# Side-chain swaps in a nanobody against a plant RRM domain

The starting design is a 125-residue nanobody, modelled across the β-sheet and neighbouring loops of an RRM domain-containing protein from Pentapetalae.

Target: MTNSSVYVGNLHEGVNNRVLYDILIQAGYVIDLYIPYDMETNKHKGFAFVKYETKEIADYAVKLFSDIVILYEKTLKFAISRPMTTPNIPSRPSSNRRVYGK

Starting nanobody: QVQLVESGGGVVQPGRSLRLSCAASGSISSFEVLGWYRQAPGKQRELVASIFSEADVPNYADSVKGRFTISRDNSKNTMYLQMNSLKPEDTAVYYCYAFGLRRSGNTFSSGTDYWGQGTQVTVSS

In silico complex, binder last:
């Protein structure tokens, strides 16, 4: 299993899928972008996960974007995200998710 | 089923410190993001601190930078919030938070939010 996903953190509440996607595609082809949303506050949670086509693109994206992408005076943080293994799947609490763009 | 239980809240004078703990019934190393939120009376819940578990990348609200530190001890299955130089404005119910990312095939399917029940922190003279 390849580590082709990237955590993106320190997102100002004004950052949306479109803005973030337009930045992320500069490193390579984006398979998926997920920004978790809090339906009580109607705001995202300040982080996102992006899946690139390959591990090499993901590594490049982290190197390219780290410490230089600034949105709303906040410097975004990037790190490789490994897929979580889920051998047990319990009953699920509700999850409030919005998917923008793509 | 994962449960999060906060402890360490209380009443303290301004300038003092508190350390909040969050014990998990499941492994905290299996969550992508861990964090602390707070809610003061009459306000919306706000992020205080978060950490991306795999790389230990922390983030802090501007109002707490330099005063609060998020950390974890995987061997004790516990996350912490060290709160120094407390101000009356820090008075709120503090909630432990965890986020688990779920996959479906080659894309992200959804995520699951886990919330604690909250612990009261009151900073007053």

Numbering runs sequentially along each chain, not by an antibody scheme. Target residues are marked as such, and all others belong to the nanobody. Every structure here is modelled, so every binding effect is a prediction.

In CDR1, E32 and V33 touch target F49 and F47 respectively. In CDR2, F52 lies across target Y7, F49, A79, I80 and S81. In CDR3, F99, L101 and F108 gather around target Y34 and F49. Salt bridges join R45 to target D38 and E40, E54 to target R82, D62 to target K74, and D113 to target K45.

Each candidate is compared with the parent sequence, the best design so far.

## F52E + V57I

What happens when CDR2 trades an aromatic ring for an acid and enlarges a valine?

Result: The candidate underperforms in silico. Of the target patch that F52 covers, E52 keeps only Y7. I57 adds target A79, but the pose shifts and E54 loses its hydrogen bond to the target R82 backbone. A charge on this largely nonpolar surface is the likelier cause.

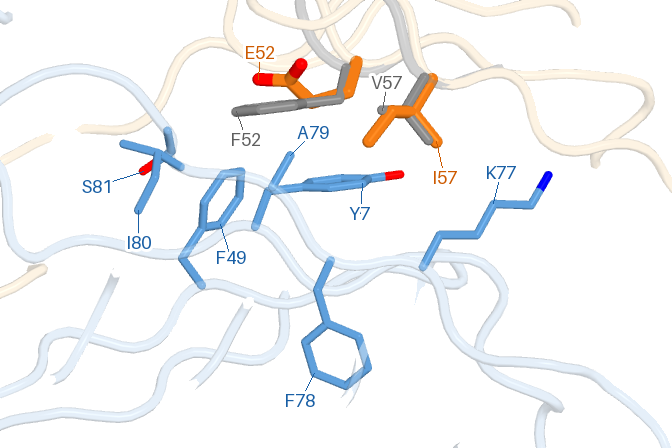
F52E + V57I near target Y7, F49 and K77, with old side chains gray, new ones orange and target residues blue. Dashes in these pictures mark polar contacts in a single prediction; a bond that most other predictions lack is treated as absent in the text.

## E32L + E54S

How does the nanobody fare without these CDR1 and CDR2 glutamates?

Result: It scores far below the parent sequence, with no reliable pose. In the parent, E32 touches target F49, while E54 binds the side chain and backbone of target R82. Serine may be too short to do the same, but either swap could be responsible.

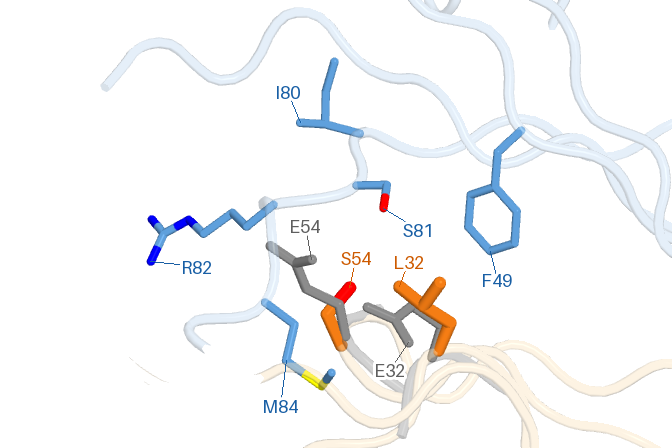
E32L + E54S laid onto the parent's pose, near target F49 and R82.

## E54Q

What if CDR2 position 54 keeps its length but loses its charge?

Result: Predicted affinity increases, and this becomes the parent sequence. The salt bridge to target R82 disappears, yet in a shifted pose Q54 keeps the hydrogen bond to that residue's backbone and adds packing on target M84. An amide, a natural donor for a backbone carbonyl, may suit this site better than an acid.

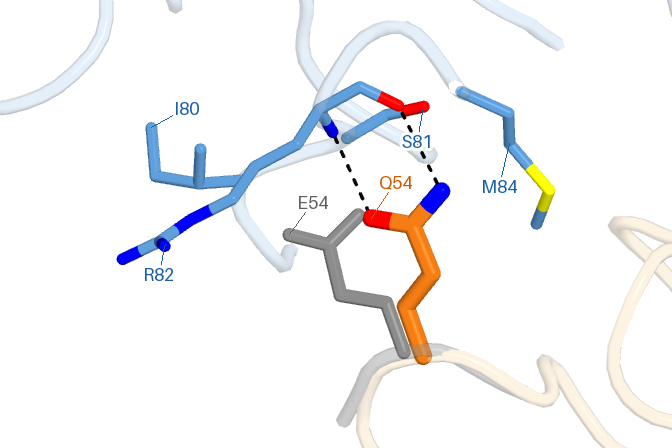
E54Q beside target S81, R82 and M84.

## V57I + D113F + Y114W

What do bulkier side chains do in CDR2 and at the end of CDR3?

Result: Predicted binding is much weaker, and the model cannot place the nanobody with confidence. In the parent, V57 touches target K77 and Y114 touches target P90. Phenylalanine cannot replace the salt bridge from D113 to target K45, a plausible cause, though tryptophan's bulk may also matter.

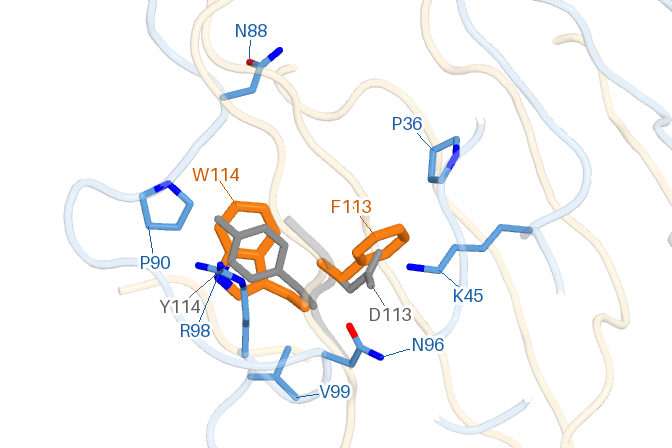
D113F + Y114W laid onto the parent's pose, near target K45 and P90.

## S53T + V57I + G105R

What follows from slightly larger CDR2 residues and an arginine in CDR3?

Result: The modelled interface improves, and all three swaps are carried forward. T53, like serine, makes no lasting target contact, and I57 rests on target K77 as valine does. R105 gains a backbone hydrogen bond with target K51, and nearby R103 now touches target P83. The loop may be better seated, but no swap can claim the gain alone.

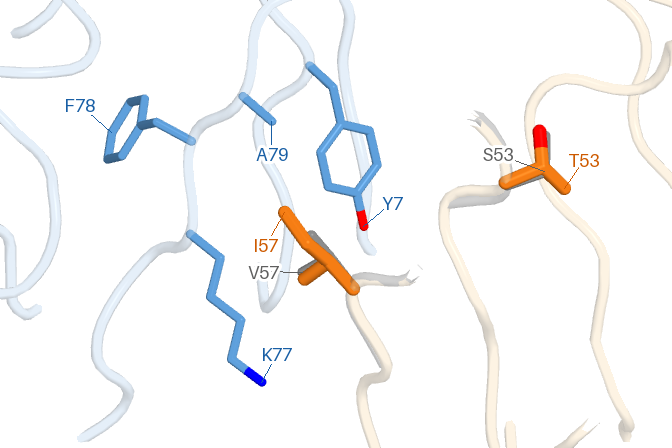
V57I + S53T near target Y7, K77 and A79.

## F31Y + V33M

Does it matter if CDR1 gains a hydroxyl and a longer hydrophobic side chain?

Result: Predicted affinity is essentially unchanged, and the parent sequence stays. Y31 packs against target N88, which F31 only grazes. M33 keeps target F47 and reaches target Y7, as I57 now does too. The added contacts bring no evident benefit.

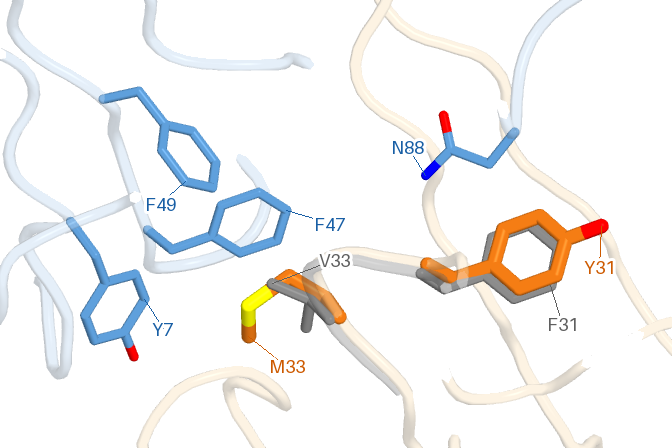
V33M + F31Y near target Y7, F47 and N88.

## R102K + Y114F

How do conservative swaps at these CDR3 positions compare?

Result: The candidate scores level with the parent sequence and is not kept. R102 only brushes target I89 and S91, and K102 has no persistent contact. F114 settles on target I89, whereas Y114 has no stable partner in this parent. Both positions appear peripheral here.

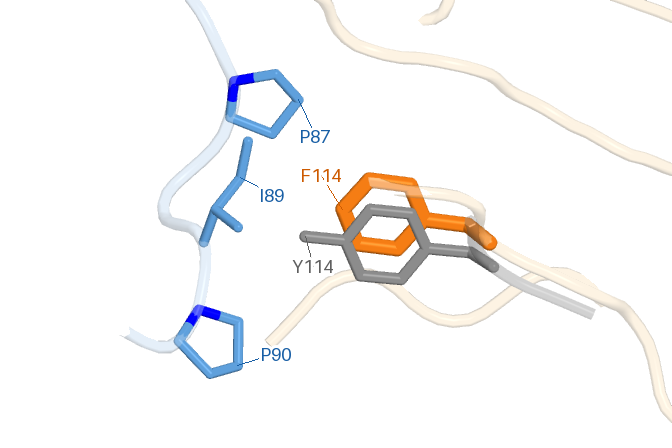
Y114F near target P87, I89 and P90.

## P58V + N106D

What if CDR2 loses its proline and CDR3 gains an acid?

Result: The modelled interface is about as good as before, so neither swap is kept. The pose shifts, but V58 preserves the backbone hydrogen bond to target K77, which evidently needs no proline, and also touches target Y100. D106, like N106, merely skims target I31 and K51.

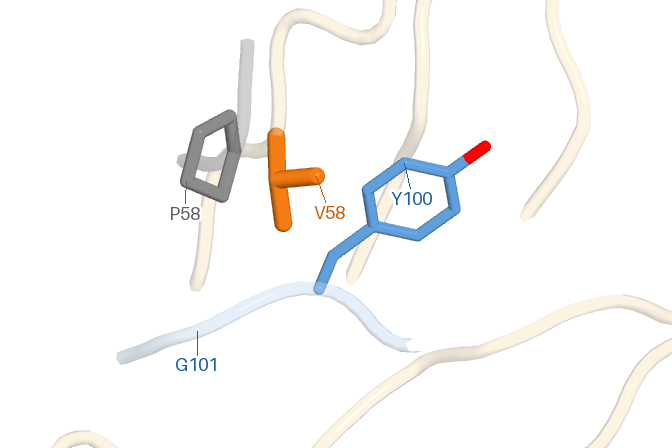
P58V beside target Y100 and G101.

## T107K + D113R + Y114N

What is the effect of making CDR3 more positive and replacing its last tyrosine?

Result: Predicted affinity decreases sharply, and no dependable pose emerges. K107 might have paired with target D32, which T107 touches, but R113 puts a positive charge where aspartate pairs with target K45. Loss of that salt bridge could explain both this candidate and the one with D113F, although both also change Y114.

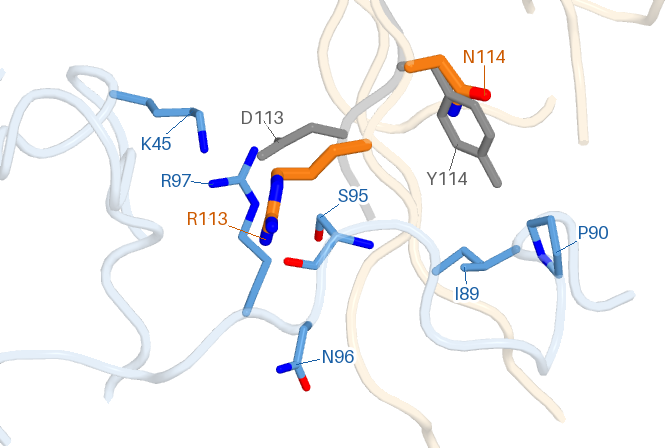
D113R + Y114N laid onto the parent's pose, near target K45, I89 and P90.

## N106D

What does this CDR3 acid do on its own?

Result: Predicted binding holds steady, and the parent sequence is retained. Either side chain makes only glancing contact with target I31 and K51. Being near a lysine does not guarantee a salt bridge.

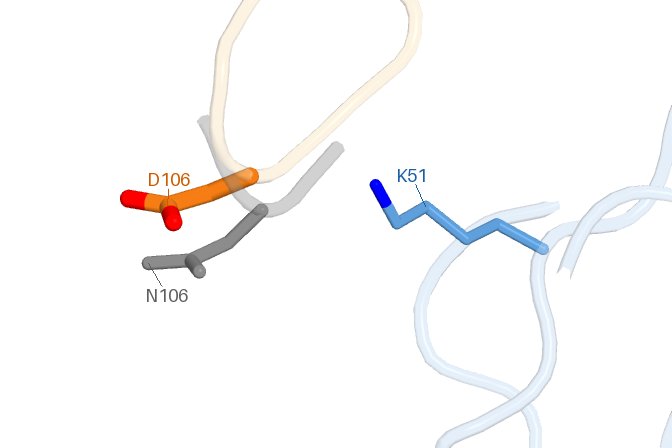
N106D near target K51.

## S29R + F52M + G111W

How does the design respond to a swap in each CDR?

Result: It underperforms heavily in silico. M52 keeps target Y7 and S81 but loses F49 and A79, suggesting that a flexible chain covers this patch less well than a ring. W111 packs on target Y34 and P87 but lacks glycine's backbone hydrogen bond to Y34. In the shifted pose, R29 gains a backbone hydrogen bond with target R82 while Q54 loses its own bond there. The blame cannot be divided.

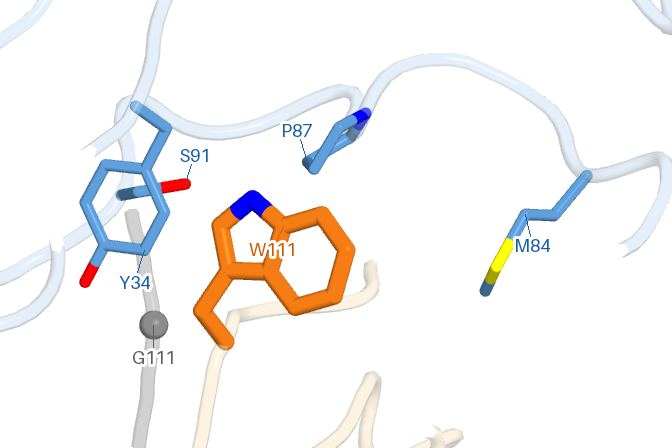
G111W near target Y34, M84 and P87.

## T107S

Does removing a methyl group in CDR3 make a difference?

Result: The candidate performs on a par with the parent sequence, which stays. Serine packs on target D32 just as threonine does, so the methyl seems dispensable.

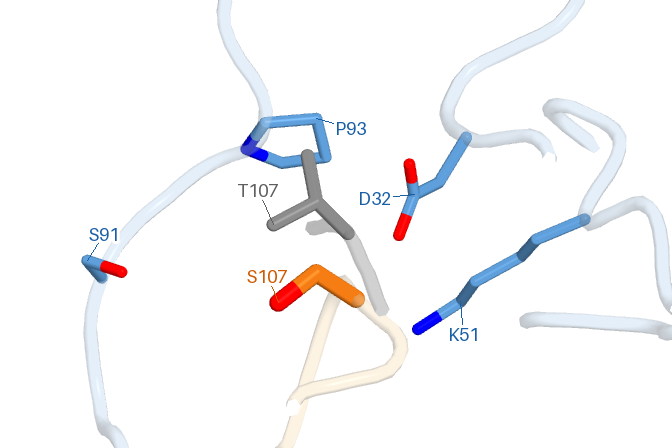
T107S beside target D32 and K51.

## F99E + G100Y + L101A

What comes of rebuilding three consecutive CDR3 residues?

Result: Predicted affinity barely moves, and the swaps are set aside. E99 gives up target F49 but forms a hydrogen bond with target Y34 and a salt bridge with target K45. Y100 reaches target M84, T86 and P87, where glycine has no regular contact, and A101 still touches target Y34 and F49. Packing by Y97, R103 and F108 is reduced, so gains and losses may cancel.

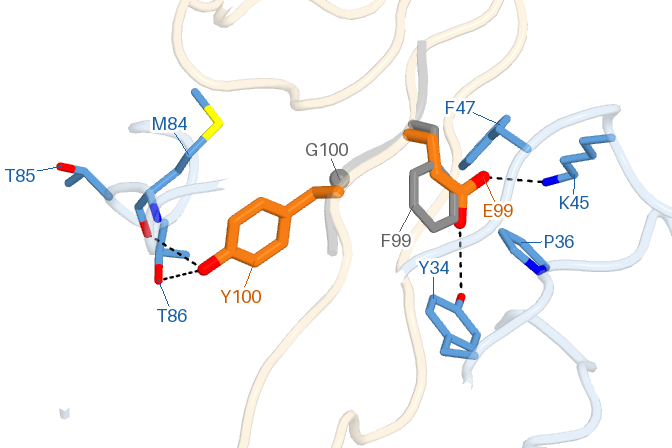
F99E + G100Y near target Y34, K45, M84 and T86.

## N59S + S110H

What happens with a smaller polar residue in CDR2 and a histidine in CDR3?

Result: This candidate outperforms the parent sequence in silico and replaces it. S59 keeps packing on target N10 but lacks asparagine's hydrogen bonds to target Y7 and K77. H110, like serine, only grazes target Y34. These contacts do not explain the gain.

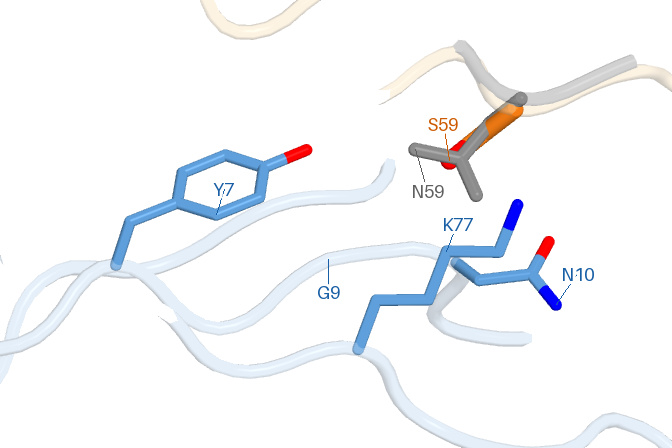
N59S near target Y7, N10 and K77.

## F52G + Y114F

What if CDR2 position 52 has no side chain and CDR3 loses a hydroxyl?

Result: The modelled interface deteriorates severely. G52 scarcely reaches target Y7, the pose shifts, and Q54 loses its hydrogen bond to the target R82 backbone. F114 also drops the packing on target I89 and P90 that Y114 has in this parent. Since Y114F appears in an earlier neutral candidate, the missing ring at 52 is the stronger suspect.

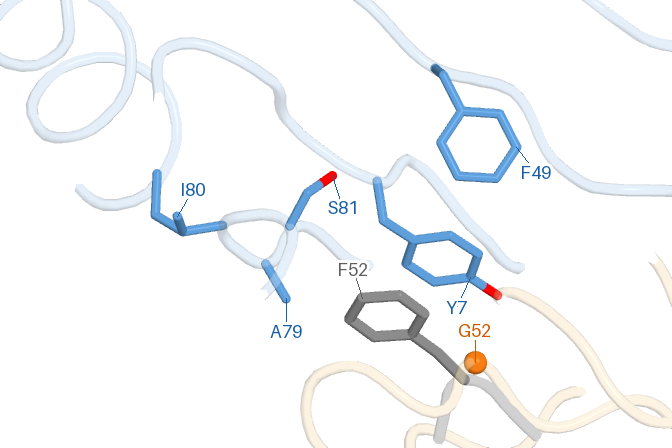
F52G near target Y7, F49 and A79.

## F52D + Y114L

How do a short acid and a leucine compare with these aromatic residues?

Result: Predicted binding is far weaker. D52 retains only target Y7, and L114 leaves target I89 and P90. As the pose shifts, P58 loses its backbone hydrogen bond to target K77. Aspartate, like glutamate, probably cannot stand in for a broad nonpolar ring.

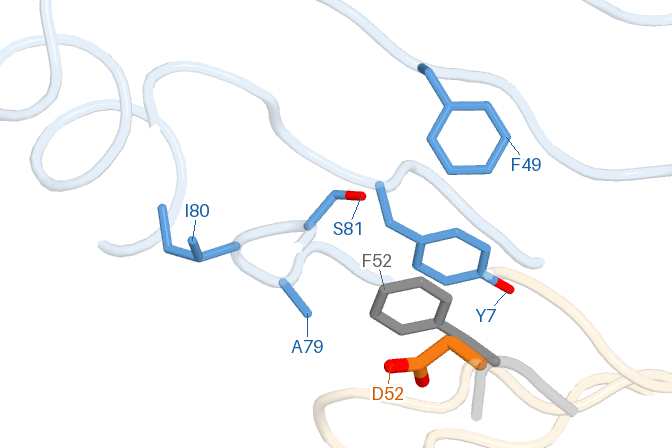
F52D near target Y7, F49 and A79.

## Q54T + F108N

What follows when CDR2's glutamine shortens and a CDR3 phenylalanine turns polar?

Result: The candidate scores about the same as the parent sequence, which stays. T54 loses target S81 and R82, and N108 abandons the broad patch around target Y34, F49 and K51. In the shifted pose, however, E32 forms a salt bridge with target R82, while H110 hydrogen-bonds to target D32 and packs on target Y34. These contacts may compensate.

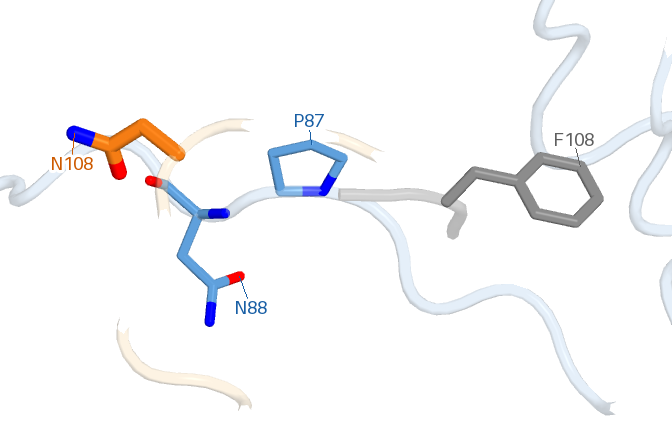
F108N near target P87 and N88, with the old binder laid onto the new pose.

## What this target wants from a binder

The best design carries S53T + E54Q + V57I + N59S + G105R + S110H. It scores far above the start, with a confidently modelled interface.

Final nanobody: QVQLVESGGGVVQPGRSLRLSCAASGSISSFEVLGWYRQAPGKQRELVASIFTQADIPSYADSVKGRFTISRDNSKNTMYLQMNSLKPEDTAVYYCYAFGLRRSRNTFSHGTDYWGQGTQVTVSS

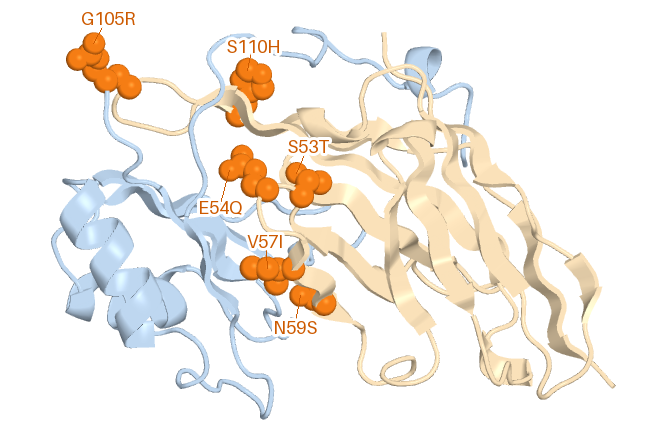
The final complex, with the target pale blue, the nanobody pale orange and changed side chains as orange spheres.

The predictions favor phenylalanine at 52, spread over target Y7, F49, A79 and S81, and aspartate at 113, paired with target K45. Every candidate replacing either scores lower, though always alongside other swaps. At 54 they favor glutamine over glutamate against the target R82 backbone, the only gain traced to a single swap.

F99, L101 and F108 cover the target's aromatic surface, but polar or smaller replacements can break even when new contacts form. R45 and D62 provide untested salt bridges, to target D38 and E40 and to target K74 respectively. Positions 31, 33, 58, 102, 106 and 107 tolerate the modest changes tried.

The models argue against an acid, glycine or methionine at 52, an aromatic or positive residue at 113, and the pairing E32L + E54S. They also caution against choosing swaps simply because they add contacts.